Engineer: What surface of the target does this binder cover?

Analyst: A patch of helix, strand and loop on the UPF0102 protein C8N44_12159, from Rhodobacterales. Every structure and outcome here comes from prediction, with nothing measured in a lab.

Engineer: The target sequence is: MPFDVMPDAGRQLRGLTSYHAGCAAEDGVAAEYERQGCTVLRRRWRGRAGEIDLIAEKDGALIFVEVKKSRSFAAAAARITTRQVGRIFAAAEEYAFAGPRGSLTDFRVDLALVDAHGSVELRENAFAWM

The starting minibinder, 69 residues long, is: PEIRFPTGALYYAAFVLRQVREMRAAGRPVSDDPILAEMRERLERRLGALTPEERTAFIRQVEAIVDAN

What do the binder mutations F15D and Q19H do?

Analyst: Both sit in the binder's first helix, where Phe15 rests against the target's Thr82, Val85 and Gly86, and Gln19 against Thr82. The variant is a poorer predicted binder, with no reliable placement on the target. Burying a charged aspartate where a nonpolar ring sat is a plausible cost, though the histidine may contribute. The start remains the working design.

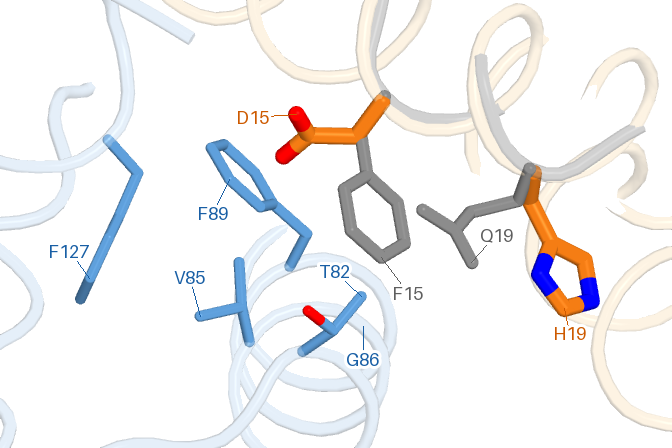
F15D and Q19H on the earlier pose near target Thr82, Val85 and Gly86, with old side chains gray, new ones orange and target residues blue. Only one of the repeated predictions is pictured each time, with dashes for its possible hydrogen bonds; some don't hold up in repeat predictions, and the text doesn't count them.

Engineer: What about I35M with R46K, in the second helix?

Analyst: Ile35 touches target Arg87, while Arg46 forms a salt bridge with target Glu93 and lies against Phe97. Predicted binding is about the same, so neither mutation is kept. Met35 meets target Arg83 and Gly86, and Lys46 preserves the salt bridge, while binder Arg18 loses hold of target Met130. The exchanges may roughly cancel.

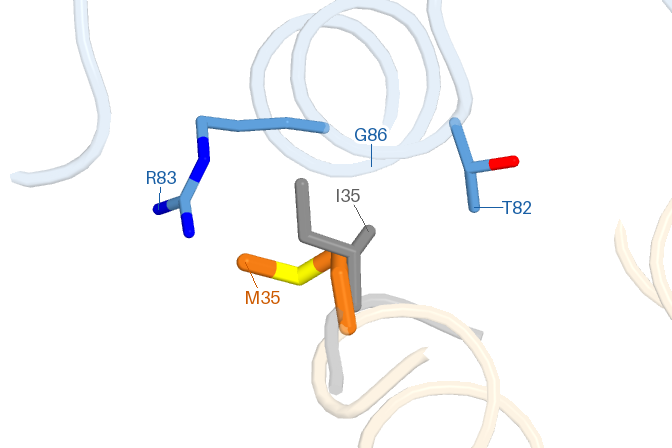
I35M near target Thr82, Arg83 and Gly86, with the old binder laid onto the new pose.

Engineer: And I35G with the same R46K?

Analyst: The same contacts with target Arg87, Glu93 and Phe97 are at stake. This variant is a far better predicted binder and becomes the working design. Gly35 only grazes target Thr82 and Arg83, and Lys46 pairs with Glu93. Elsewhere some packing is lost, but binder Phe15 reaches target Phe127, and binder Thr7 and Gln19 gain hydrogen bonds to target Asp106 and the Met130 backbone, respectively. Only position 35 differs from the previous variant, so glycine makes the difference here, perhaps by letting the binder settle differently.

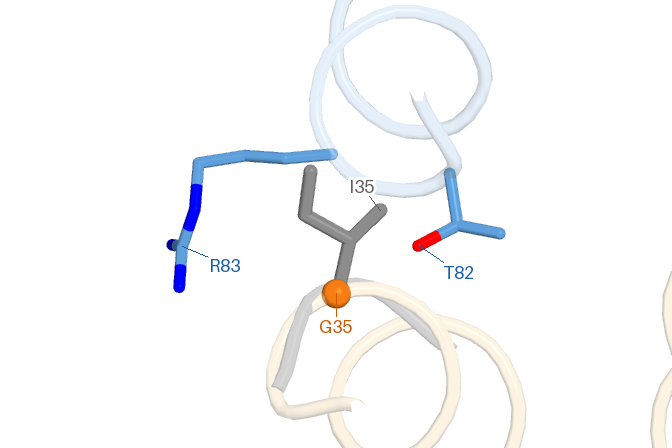
I35G near target Thr82 and Arg83, with the old binder laid onto the new pose.

Engineer: How does that design take T7F and Y12S?

Analyst: In the first helix, Thr7 hydrogen-bonds to target Asp106 through both backbone and side chain, and Tyr12 leans on target Phe89. The pair is predicted to weaken binding greatly and is dropped. Phe7 keeps the backbone bond but has no hydroxyl for the other, and Ser12 offers Phe89 much less surface. Binder Arg42 also loses its salt bridge to target Glu93. Any of these could matter.

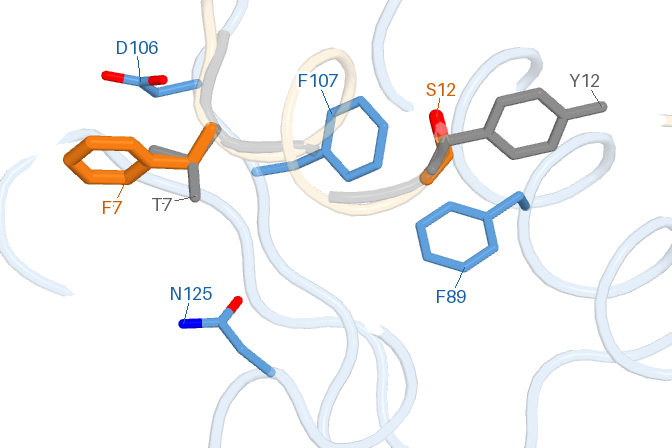
T7F and Y12S with target Phe89, Asp106 and Phe107.

Engineer: What happens with G35L and L36M?

Analyst: Gly35 hardly meets the target, while Leu36 lies against target Thr82 and hydrogen-bonds to it through its own backbone. The calculation shows no real preference, so the working design stands. Leu35 reaches target Gly86 and Arg87, Met36 has no lasting contact, and the first helix regains some earlier packing while losing other contacts. Glycine is thus not the only workable residue at 35, at least beside Met36.

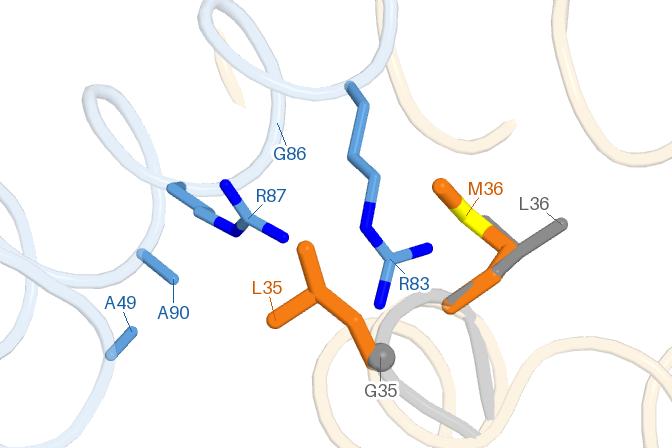
G35L and L36M near target Gly86 and Arg87, with the old binder laid onto the new pose.

Engineer: And G8S with R18E?

Analyst: Both hold the first helix to the target's main chain: Gly8 bonds backbone to backbone with target Phe107, and Arg18 bonds to the backbone of target Ala128. The variant is strongly disfavored by the calculation and is set aside. No dependable pose emerges. Serine may crowd the close approach of the backbones, and glutamate cannot donate a hydrogen bond as arginine does.

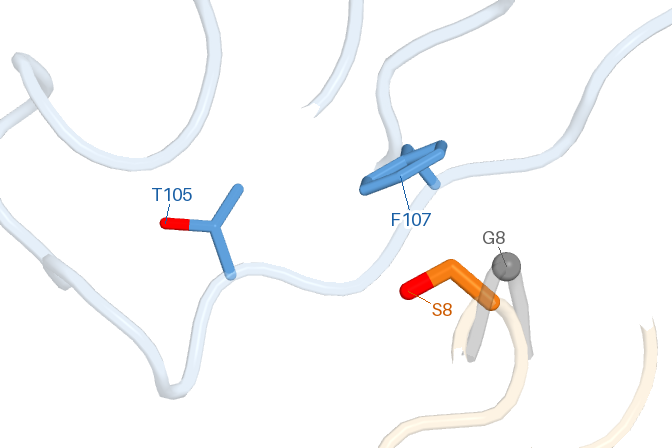
G8S beside target Thr105 and Phe107.

Engineer: What about Y11M and E38Q?

Analyst: Tyr11, in the first helix, sits against target Asn125 and Ala128, and Glu38, in the second, just brushes target Arg83. Together they are predicted to strengthen binding, and both mutations join the working design. Met11 keeps the same partners, Gln38 has no stable contact, and Ile65 in the binder's third helix now meets target Trp129. A slimmer side chain at 11 may fit more easily, but removing the charge at 38 could also help.

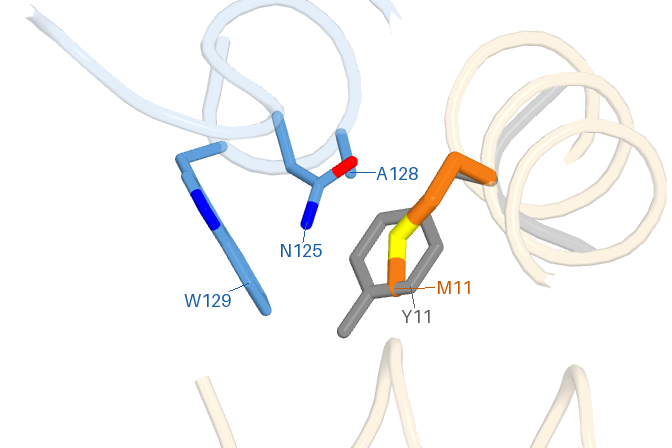
Y11M with target Asn125, Ala128 and Trp129.

Engineer: How do F15I and M39F fare?

Analyst: Phe15 covers target Thr82, Val85 and Phe127, and Met39, from the second helix, covers Val85 and Gly86. This is a much poorer predicted binder and is not kept. It adopts a different pose, with Ile15 against target Ile80, Thr81, Thr82 and Phe127, and Phe39 against Thr82 and Val85. Both replacements are nonpolar, which suggests that shape matters on this patch.

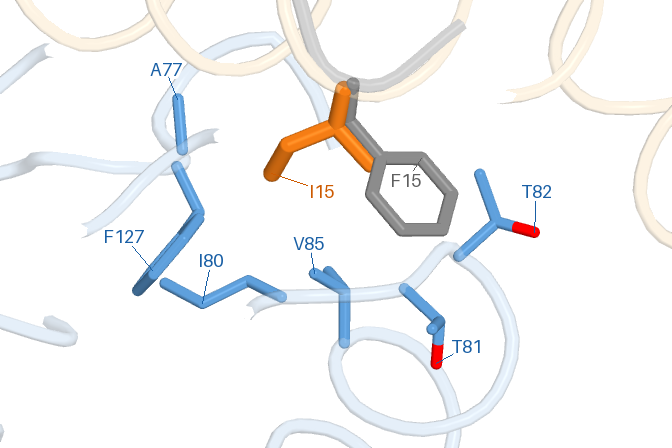
F15I near target Ile80, Thr81, Thr82 and Phe127, with the old binder laid onto the new pose.

Engineer: And Y12W with E22F?

Analyst: Tyr12 rests on target Phe89, and Glu22, further along the first helix, skims target Met130. The calculation strongly disfavors the pair, so neither stays. Trp12 still meets Phe89, and Phe22 finds no consistent partner. Binder Pro6 loses target Leu104 and Thr105, and binder Leu36 loses its bond to target Thr82. The larger ring at 12 may nudge the binder out of place.

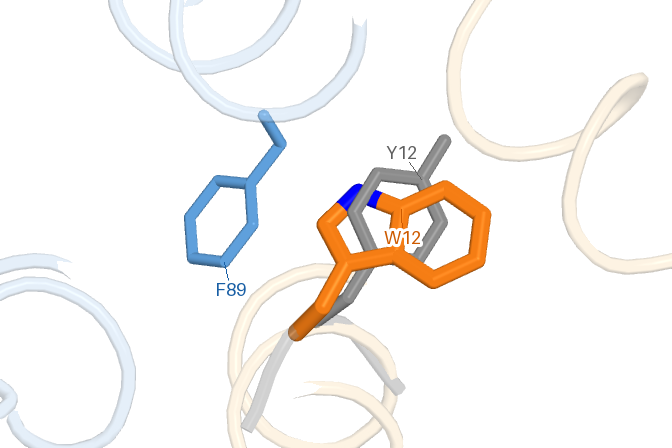
Y12W beside target Phe89.

Engineer: What do F15Y and L36K do?

Analyst: Phe15 lies on target Thr82, Val85 and Phe127, and Leu36 both touches and bonds to Thr82. The mutations are predicted to weaken binding and are left out. Tyr15 keeps those partners and adds target Met130. Lys36 still touches Thr82 but loses the backbone bond, and binder Asp33 lets go of Thr82 too. Added polarity around that threonine may be the cost.

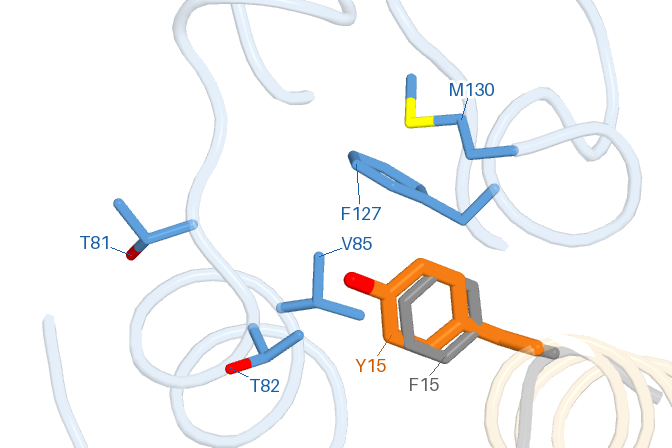
F15Y among target Thr82, Val85, Phe127 and Met130.

Engineer: What about P6Y and R18K?

Analyst: Pro6, in the loop before the first helix, touches target Leu104 and Thr105, and Arg18 bonds to the backbone of target Ala128. The variant is a far poorer predicted binder and is dropped. Yet Tyr6 spreads from target Ser103 to Asp106 and bonds to the Leu104 backbone, while Lys18 bonds to the backbone of target Trp129 and touches Met130. The contacts do not explain this result.

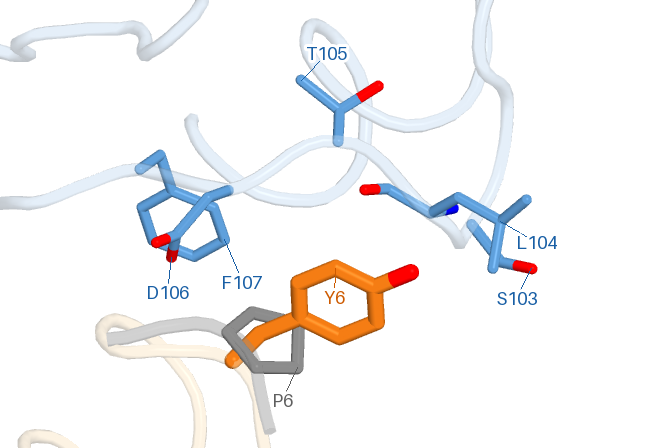
P6Y along target Ser103 to Phe107.

Engineer: And M39E with I65Y?

Analyst: Met39 lies over target Val85 and Gly86, and Ile65 against target Trp129. These mutations are predicted to weaken binding sharply, leaving the working design as it is. Glu39 meets target Thr82 and Gly86, while Tyr65 leaves Trp129 and only grazes Asn125. Binder Met11 gains contacts as Pro6 and Asp33 lose some. A charge on a largely nonpolar patch and the lost tryptophan contact are both plausible causes.

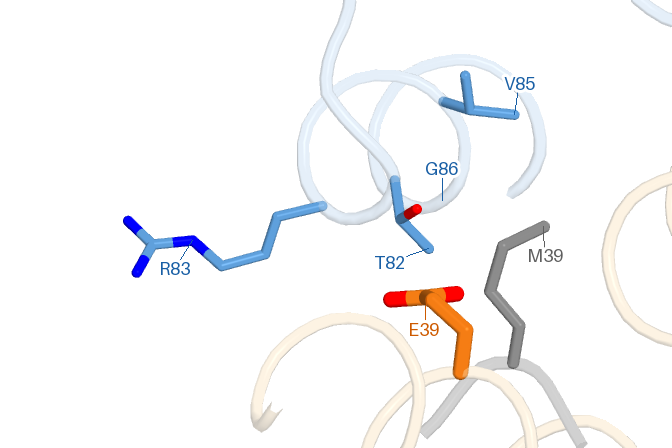
M39E near target Thr82, Val85 and Gly86.

Engineer: How about F15M and R42M?

Analyst: Phe15 spans target Thr82, Val85 and Phe127. Arg42, in the second helix, touches target Ala90 and pairs with Glu93. The variant is heavily disfavored by the calculation and is not carried forward. The pose shifts, Met15 loses Thr82, and Met42 holds nothing steadily. Losing the ring, the salt bridge or both probably accounts for it.

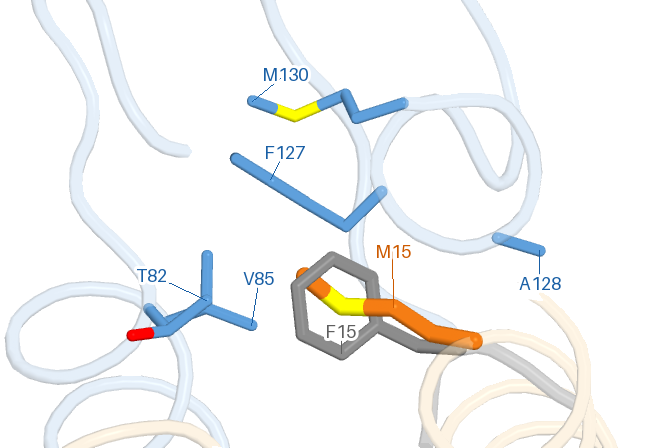
F15M with target Thr82, Val85 and Phe127.

Engineer: What comes of M11S and Q19N?

Analyst: Met11 touches target Asn125 and Ala128, and Gln19 bonds to the backbone of target Met130. This is a better predicted binder and becomes the working design. Ser11 hydrogen-bonds to Asn125 and touches target Phe89 and Ala128, while Asn19 keeps the Met130 bond. Binder Thr7, Phe15 and Arg18 gain contacts with target Arg108, Met130 and Trp129, respectively. The shorter polar side chains may let the first helix sit closer, though their effects cannot be separated.

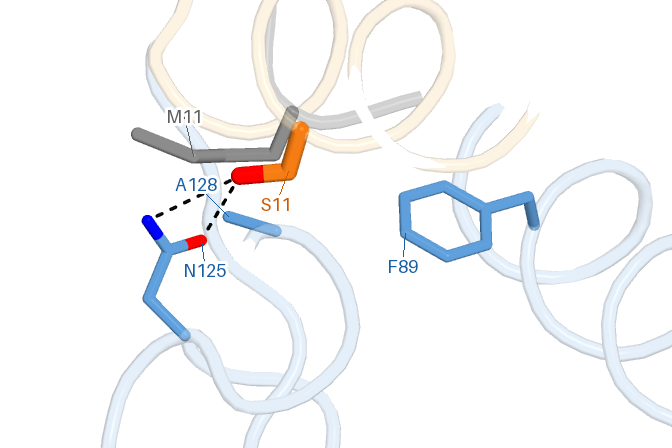
M11S with target Phe89, Asn125 and Ala128.

Engineer: And A14F with G35L?

Analyst: Ala14, in the first helix, scarcely reaches target Ala128, and Gly35 skims target Thr82 and Arg83. The pair is predicted to weaken binding greatly and is discarded. Phe14 meets target Trp129 and Met130, and Leu35 meets Gly86 and Arg87, but the pose shifts and Ser11 loses its bond to target Asn125. Added bulk may displace the binder. Since Leu35 is tolerated in an earlier variant, Phe14 or the combination is suspect, though the backgrounds differ.

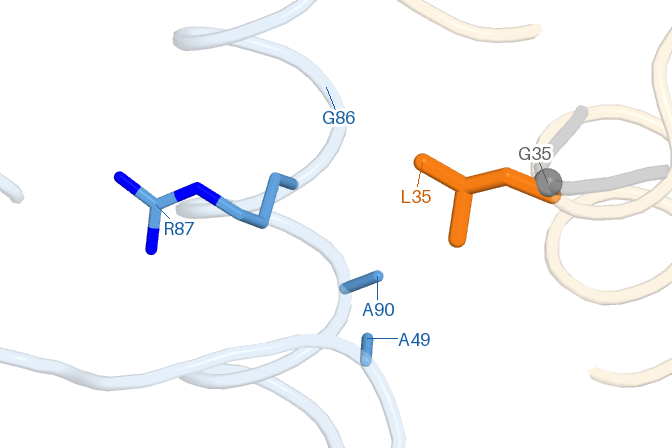
G35L near target Gly86 and Arg87, with the old binder laid onto the new pose.

Engineer: What about L36R and K46R?

Analyst: Leu36 holds target Thr82 by packing and a backbone bond, and Lys46 pairs with target Glu93. The variant is a much poorer predicted binder and is not adopted. Arg46 keeps the salt bridge, while Arg36 touches Thr82 without the bond, and binder Asn19 loses its bond to target Met130. Lysine at 36 also appears in a poorer variant, so positive charge there may be unwelcome, though neither case isolates it.

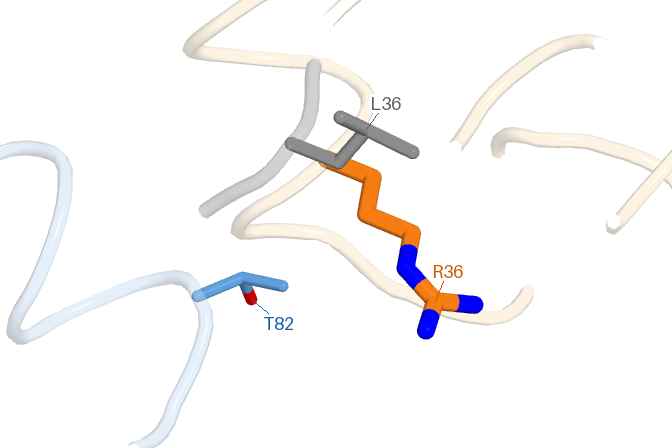
L36R beside target Thr82.

Engineer: Which design ranks highest overall?

Analyst: The one carrying Y11S, Q19N, I35G, E38Q and R46K relative to the start. It is a far better predicted binder than the start, with a confidently modelled interface. Its sequence is: PEIRFPTGALSYAAFVLRNVREMRAAGRPVSDDPGLAQMRERLERKLGALTPEERTAFIRQVEAIVDAN

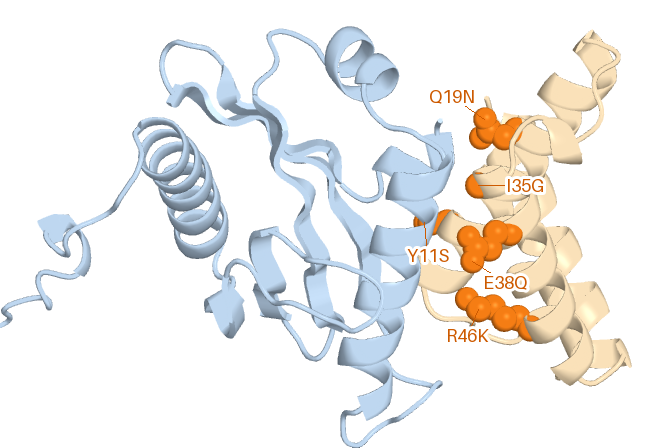
The final complex, with the target pale blue, the binder pale orange and side chains that differ from the start as orange spheres.

Engineer: So what does this target want from a binder?

Analyst: The predictions favor a nonpolar center, with binder Phe15, Leu36 and Met39 over target Thr82, Val85 and Gly86, flanked by binder Tyr12 on target Phe89 and binder Ile65 on target Trp129. Binder Pro6, Thr7 and Gly8 follow target Asp106 and Phe107, with the threonine and glycine making backbone bonds. Positive side chains at binder 42 and 46 meet target Glu93, while Arg18 and short polar residues at 11 and 19 hydrogen-bond to the target's C-terminal stretch. Glycine is favored at 35, depending on its neighbors.

The predictions disfavor variants that put charge at binder 15, 36 or 39, reshape the rings at 12 and 15, replace Arg18 or Arg42, or add bulk at 6 to 8 or 14. Because the mutations come in pairs, most of these single-position preferences remain inferences.